# Redesigning an antibody against a J domain-containing protein

The starting design is an antibody Fv modelled against a J domain-containing protein, possibly just one domain of it. Its heavy chain (HC) makes most of the contacts, with help from the light chain (LC). Every structure and binding effect here is computed, not measured.

Target sequence: MNYYDILGVDENADSESIKKAYKKLAKKHHPDLNPENVKSSEEHFKKINEAYHVLIDDKEREKYDQFGSEYIPRKAPQWQATNVWTGTWDYIR

Starting design: VH: EVQLVESGGGVVQPGGSLRLSCVASGFNIGFNAINWVRQAPGKGLEWVAFVIPLIEVIYYAESVRGRFTISRDDSKNTVFLQMDSLRPEDTAIYYCAKNTIMYTSYNSVPLIYHWGQGTLVTVSS VL: QSALTQPASVSGSPGQSITISCTGTSSNIGGHNYVSWYRQHPGEAPKAIIFDVSSRPSGISNRFSGSKFGNTASLTISGLQAEDEADYYCAALANKVEWLFGGGTKVTVL

Folding the sequences together gives this model.
Amino acid sequence: MNYYDILGVDENADSESIKKAYKKLAKKHHPDLNPENVKSSEEHFKKINEAYHVLIDDKEREKYDQFGSEYIPRKAPQWQATNVWTGTWDYIR
Amino acid sequence: EVQLVESGGGVVQPGGSLRLSCVASGFNIGFNAINWVRQAPGKGLEWVAFVIPLIEVIYYAESVRGRFTISRDDSKNTVFLQMDSLRPEDTAIYYCAKNTIMYTSYNSVPLIYHWGQGTLVTVSS
Amino acid sequence: QSALTQPASVSGSPGQSITISCTGTSSNIGGHNYVSWYRQHPGEAPKAIIFDVSSRPSGISNRFSGSKFGNTASLTISGLQAEDEADYYCAALANKVEWLFGGGTKVTVL
Repeated sequence: MNYYDILGVDENADSESIKKAYKKLAKKHHPDLNPENVKSSEEHFKKINEAYHVLIDDKEREKYDQFGSEYIPRKAPQWQATNVWTGTWDYIR
Repeated sequence: EVQLVESGGGVVQPGGSLRLSCVASGFNIGFNAINWVRQAPGKGLEWVAFVIPLIEVIYYAESVRGRFTISRDDSKNTVFLQMDSLRPEDTAIYYCAKNTIMYTSYNSVPLIYHWGQGTLVTVSS
Repeated sequence: QSALTQPASVSGSPGQSITISCTGTSSNIGGHNYVSWYRQHPGEAPKAIIFDVSSRPSGISNRFSGSKFGNTASLTISGLQAEDEADYYCAALANKVEWLFGGGTKVTVL
């Protein structure tokens, strides 16, 4: 399942369509909005965020489109090393 | 490290307005659940509002609905609390605070974990 | 809508154990395990010391323990020390995002 499938958008979707799709899915799956299903919501939310991070950035999207399933995003969400980690994605940029 | 800094508190007359700021560092405020929690002098904590800024999910306590409005400035990693029609009972220290998902052996649960230092709002004549 | 009820104050001597109660309803404390406890020293922001009824965040002394029975959560502080003198608040998640706080308990170390 590719990033376009994860967001439910066409491979030619513009940035506004990608943002709209992301917001709809994020409202449904955000862990802080689903306290009774945090673990499942967190796993789905991570996939949505990874797809959004790549597809909303023109340079990263171009790399993804070129390499397909071999693409590994170098700027995935970063976590500080702590004794307490969260499931909410924290984008440093 | 995760930090939140509130500012914009002060003294206003009843019916007046103030805008509080919550500046975040160490994380992107847009993707995270941020709460406003207040504490009247000598009193306990009261939840005021919740926001996930980027996806525009906002909730208000009944006591402030219609008078308080959340907005954001993503370029400054900042959430604002616009407080209008202020009343003496709104007098409090206002904290902004970040949710964190905490893990146990069997559960993952939200917790208000990172707190700012607070900013004092005084509504009096 | 439902307030969480805590005693106004609890006191103890150094080395003793004290327990702070927090009573809610079946719709918050009784029905779910989203119970947390916060300590607040004068002039400081609250700090979470217990979450999920009985779990401690990293860095919190094991002198702090939590439990729940029915609609009542309890915080126990064992080996009471001078720095435990503070206000303590219970909290429960009442709706998906809304937290209810107790009225707070002032702990005095004699």

Numbering runs sequentially along each chain. CDR-H2 lies against the target helix bearing Tyr22, Lys23 and Lys27. CDR-H3 reaches target Pro31, Asp32, Val38 and Glu42, and both chains meet target Pro35. This design is the first lead.

## 1. HC Asn28Ser

Q: HC Asn28, in CDR-H1, rests on target Tyr91 and shares a backbone hydrogen bond with it. What does serine do?

A: Computed binding goes down. Ser28 keeps no lasting contact, so asparagine may help position this stretch of backbone.

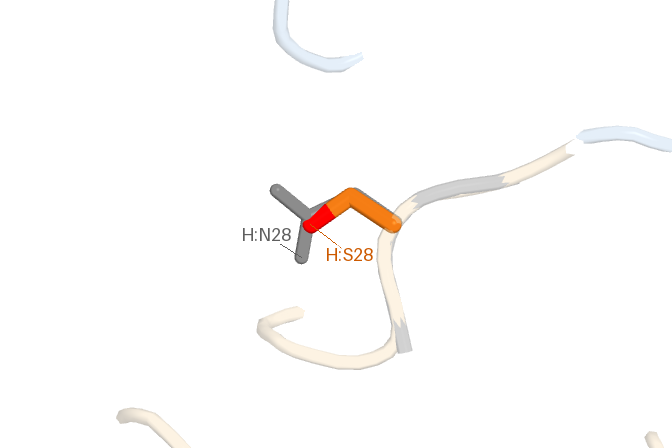
HC Asn28Ser, old binder overlaid on the new pose, with the old side chain gray and the new orange; target residues, blue in the close-ups, are too distant to appear. Throughout, dashed lines are the polar contacts of just the one model drawn; the text goes by what most predictions agree on, which may be fewer bonds.

## 2. HC Ala33Tyr and Met102His

Q: HC Ala33 sits against target Asp32, while HC Met102 has no regular partner. How do tyrosine and histidine fare together?

A: The variant ranks far worse, and no reliable pose emerges. Tyrosine may be too bulky for alanine's place, but the two mutations cannot be separated.

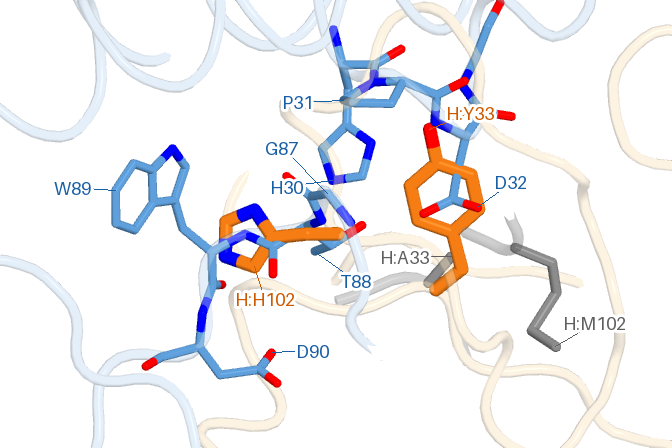
HC Ala33Tyr and Met102His overlaid on the earlier pose, near target His30 to Leu33 and Gly87 to Asp90.

## 3. HC Thr100Phe

Q: HC Thr100, in CDR-H3, touches target Thr86. What happens with an aromatic ring here?

A: It is predicted to weaken binding. The pose moves and Phe100 finds no stable partner, suggesting that the ring fits less well than compact threonine.

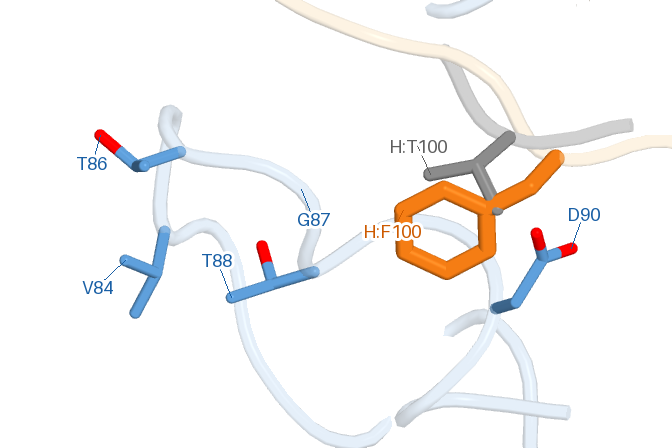
HC Thr100Phe near target Val84, Thr86 and Thr88.

## 4. HC Lys98Tyr and LC Tyr34His

Q: HC Lys98 only grazes target Asp90. LC Tyr34 lies on target Pro35 and hydrogen-bonds to its backbone. What follows from changing both?

A: Computed binding goes up, and this variant becomes the current lead. In an altered pose, HC Tyr98 and Phe27 meet target Val84. LC His34 keeps both Pro35 contacts, and it and LC His32 gain hydrogen bonds to target Glu36. Either mutation could be responsible.

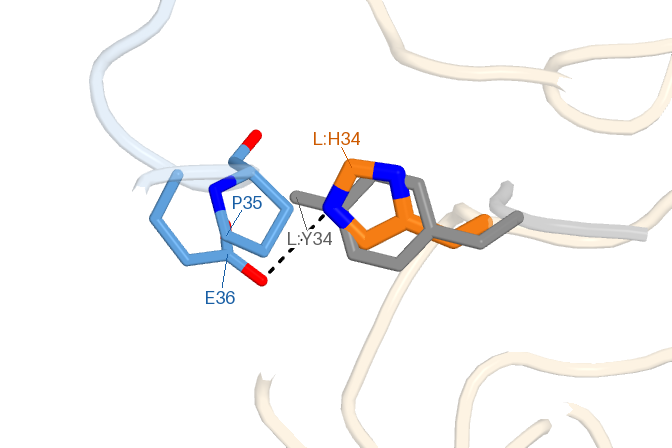
LC Tyr34His beside target Pro35 and Glu36.

## 5. HC Ile29Leu and Tyr103Met

Q: HC Ile29 has no consistent target contact, while HC Tyr103 leans on target Glu42 and hydrogen-bonds to it. How do leucine and methionine compare?

A: The variant is expected to be a much weaker binder. Leu29 remains unengaged. Met103 touches target Glu42, Lys46, Trp79 and Trp89 but cannot replace the hydroxyl's bond. As the pose changes, the HC also loses its Val38 contacts and the bond from its Asn99 to target Asp32. These losses may explain the drop, though neither mutation is isolated.

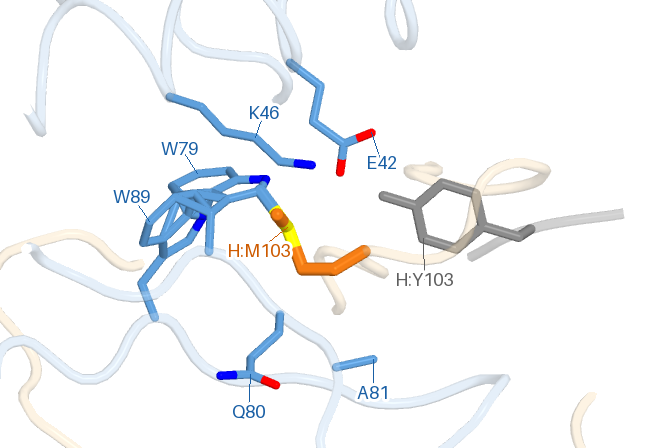
HC Tyr103Met, old binder overlaid on the new pose, near target Glu42, Lys46, Trp79 and Trp89.

## 6. HC Phe31Tyr and Asn32Asp

Q: In the current lead, HC Phe31 rests on target Trp85 and makes a backbone hydrogen bond to His30. HC Asn32 brushes target Val84 and Trp85. What do an added hydroxyl and a negative charge bring?

A: Together they are predicted to be damaging. Tyr31 keeps the His30 bond and trades Trp85 for packing and a hydrogen bond with target His53. Asp32 just reaches target Tyr91. The pose moves and HC Phe27 leaves target Val84, but the cause remains unclear.

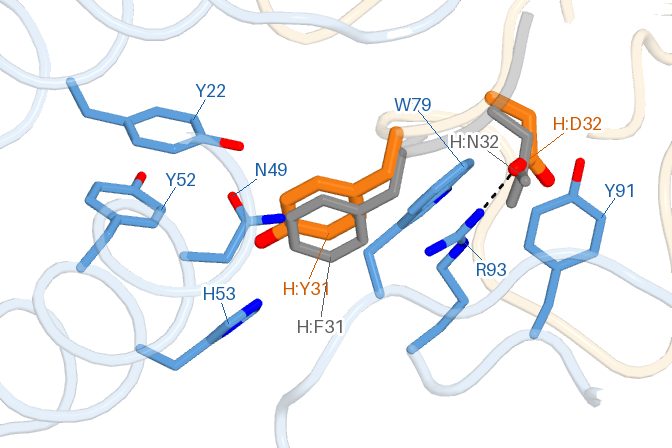
HC Phe31Tyr and Asn32Asp near target Tyr22, His53 and Tyr91.

## 7. LC His34Tyr

Q: LC His34 engages target Pro35 and Glu36. What if tyrosine returns while HC Tyr98 stays?

A: Computed binding falls sharply. The pose shifts, and Tyr34 holds Pro35 but lacks the Glu36 bond. This isolates histidine as important to the current lead, probably because its shorter ring places a hydrogen-bond donor beside the carboxylate.

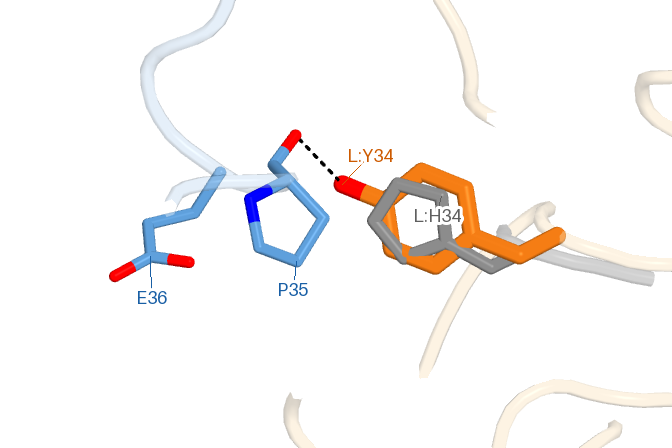
LC His34Tyr beside target Pro35 and Glu36.

## 8. HC Met102Val

Q: HC Met102 has no persistent target contact. What does valine change?

A: The variant ranks worse. Val102 is equally unengaged, but the binder moves: HC Phe50 gains target Asp32, while HC Phe27 and Tyr98 lose Val84. Branched valine may reshape CDR-H3.

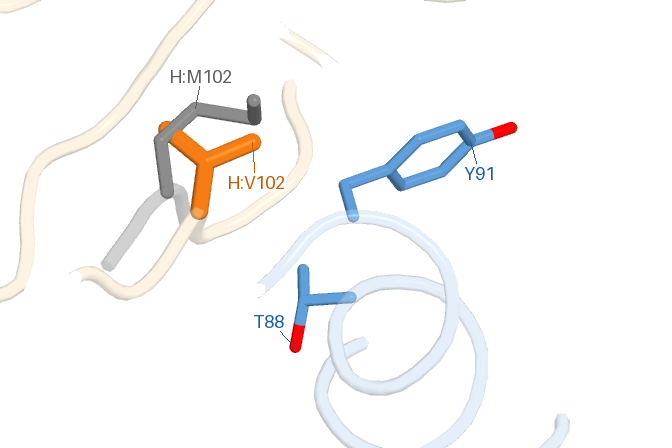
HC Met102Val near target Thr88 and Tyr91.

## 9. HC Ile101Trp

Q: HC Ile101 nestles against target Pro31 and Val38. How does tryptophan do there?

A: Predicted binding weakens. Trp101 keeps both partners and adds target Asp32 and Trp79, with further contacts appearing elsewhere. However, HC Tyr103 stops packing against target Glu42, so the large ring may disturb its neighbours.

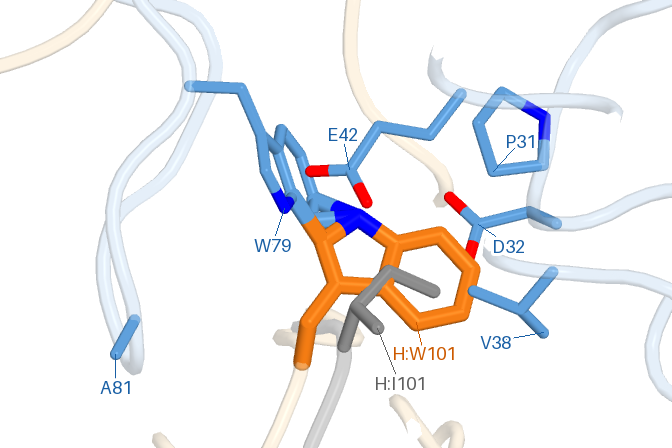
HC Ile101Trp near target Pro31, Asp32, Val38 and Trp79.

## 10. HC Asn99Arg

Q: HC Asn99 sits against target Asp32 and hydrogen-bonds to it. What does a positive charge do?

A: The variant is expected to be a weaker binder. Arg99 bonds to the Asp32 backbone without forming a salt bridge. The shifted binder gains target Trp89 but loses contacts at Pro35, Glu36 and Val38. Arginine is probably too long here.

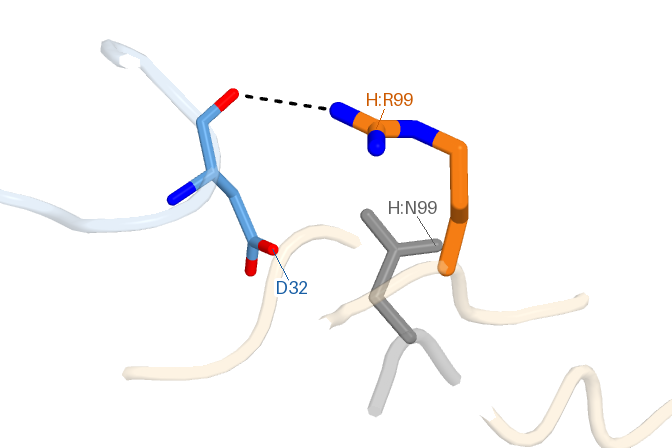
HC Asn99Arg beside target Asp32.

## 11. HC Ile52Thr

Q: HC Ile52, in CDR-H2, presses against target His30 and Leu33. What is the effect of smaller, polar threonine?

A: It is predicted to be very damaging, leaving no dependable pose. Isoleucine's nonpolar bulk probably anchors the loop on this patch.

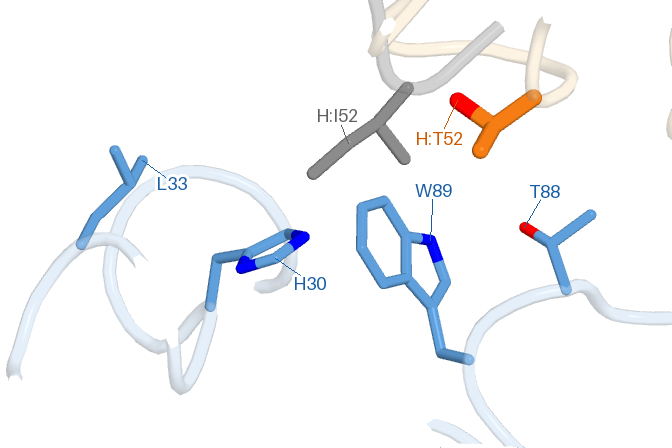
HC Ile52Thr near target His30 and Leu33.

## 12. HC Phe31Asn

Q: HC Phe31 contacts target Trp85 and, through a backbone hydrogen bond, His30. How does a small amide compare?

A: Asparagine is predicted to strengthen binding and joins the current lead. In an adjusted pose, it keeps the His30 bond, touches target Phe45 and hydrogen-bonds to Tyr22 and Asn49. A short polar side chain seems to suit these partners better than a ring.

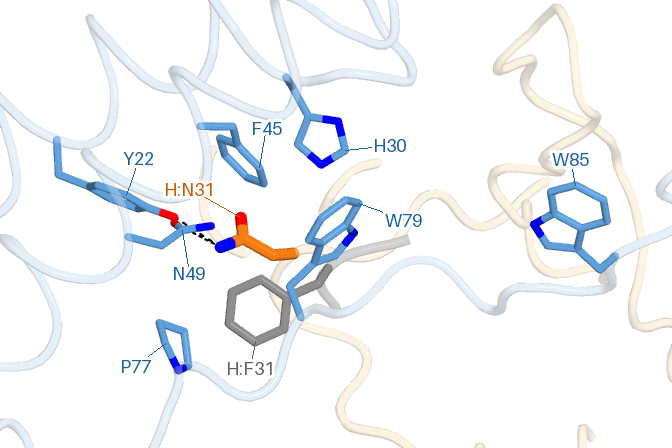
HC Phe31Asn near target Tyr22, His30, Phe45 and Asn49.

## 13. HC Ile101Val

Q: HC Ile101 still spans target Pro31 and Val38. What happens with one carbon fewer?

A: Computed binding goes down. Val101 reaches only Val38, and HC Asn31 loses its bond to target Asn49. Valine appears too short to bridge the patch.

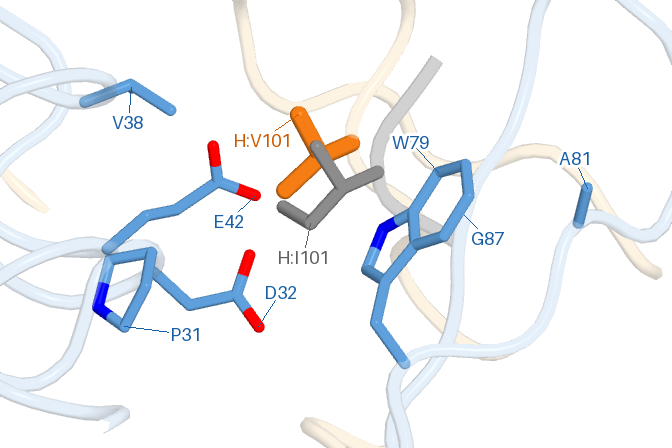
HC Ile101Val near target Pro31 and Val38.

## 14. HC Tyr103Arg

Q: HC Tyr103 hydrogen-bonds to target Glu42 and lies against both it and Asn83. How does arginine fare?

A: The mutation is predicted to be advantageous and enters the current lead. Arg103 forms a salt bridge with Glu42 and adds a hydrogen bond to Asn83 while still resting on it. These gains seem to outweigh the loss of the bond between HC Asn31 and target Asn49.

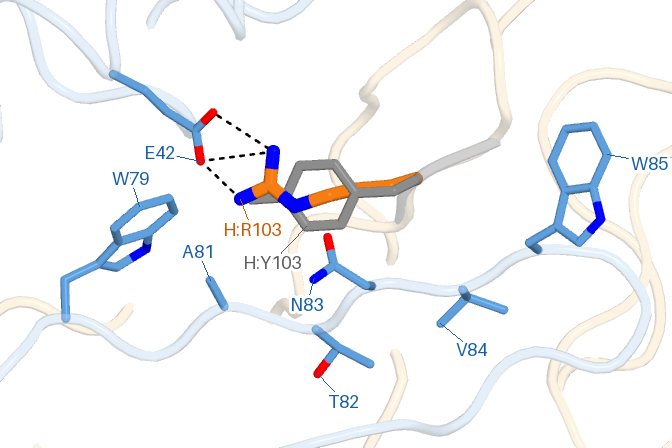
HC Tyr103Arg near target Glu42 and Asn83.

## 15. HC Ile101Phe

Q: Besides touching target Pro31 and Val38, HC Ile101 now shares a backbone hydrogen bond with Thr82. What does phenylalanine do?

A: The variant ranks far worse. Phe101 adds target Asp32 and Trp85, but the pose moves, its backbone bond switches to Gly87, and LC Lys96 loses target Pro35. As with tryptophan, extra contacts apparently fail to offset a poorer fit.

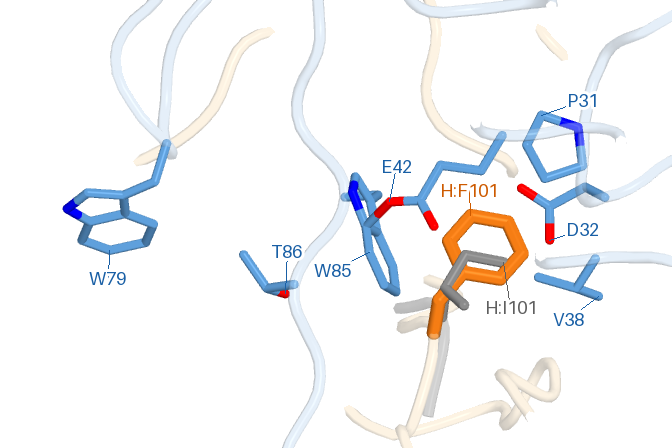
HC Ile101Phe near target Pro31, Asp32, Val38 and Trp85.

## What this target wants from a binder

The best design is variant 14, carrying HC Phe31Asn, Lys98Tyr and Tyr103Arg with LC Tyr34His. It ranks far better than the start, and its interface is predicted with confidence.

Final design: VH: EVQLVESGGGVVQPGGSLRLSCVASGFNIGNNAINWVRQAPGKGLEWVAFVIPLIEVIYYAESVRGRFTISRDDSKNTVFLQMDSLRPEDTAIYYCAYNTIMRTSYNSVPLIYHWGQGTLVTVSS VL: QSALTQPASVSGSPGQSITISCTGTSSNIGGHNHVSWYRQHPGEAPKAIIFDVSSRPSGISNRFSGSKFGNTASLTISGLQAEDEADYYCAALANKVEWLFGGGTKVTVL

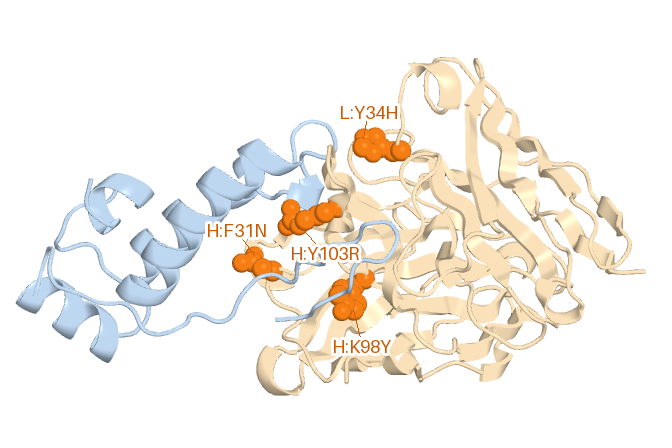
The final complex, with the target pale blue, the binder pale orange and the changed side chains as orange spheres.

The predictions favor well-fitted nonpolar side chains around the target's His30 to Val38 stretch: HC Ile52 on His30 and Leu33, and HC Ile101 across Pro31 and Val38. HC Leu54, Ile55 and Val57 cover the adjoining helix, where HC Glu56 pairs with target Lys23, though these positions are untested.

They also favor polar groups of suitable reach: HC Asn31 for target Tyr22, HC Asn99 for target Asp32, HC Arg103 for target Glu42 and Asn83, and LC His34 for target Glu36. HC Tyr98 is carried along without evidence of a benefit of its own.

The changes they disfavor include rings at HC 100 or 101, smaller side chains at HC 28, 52 or 101, arginine at HC 99, valine at HC 102 and tyrosine at LC 34. Added contact is a poor guide when it displaces what already fits.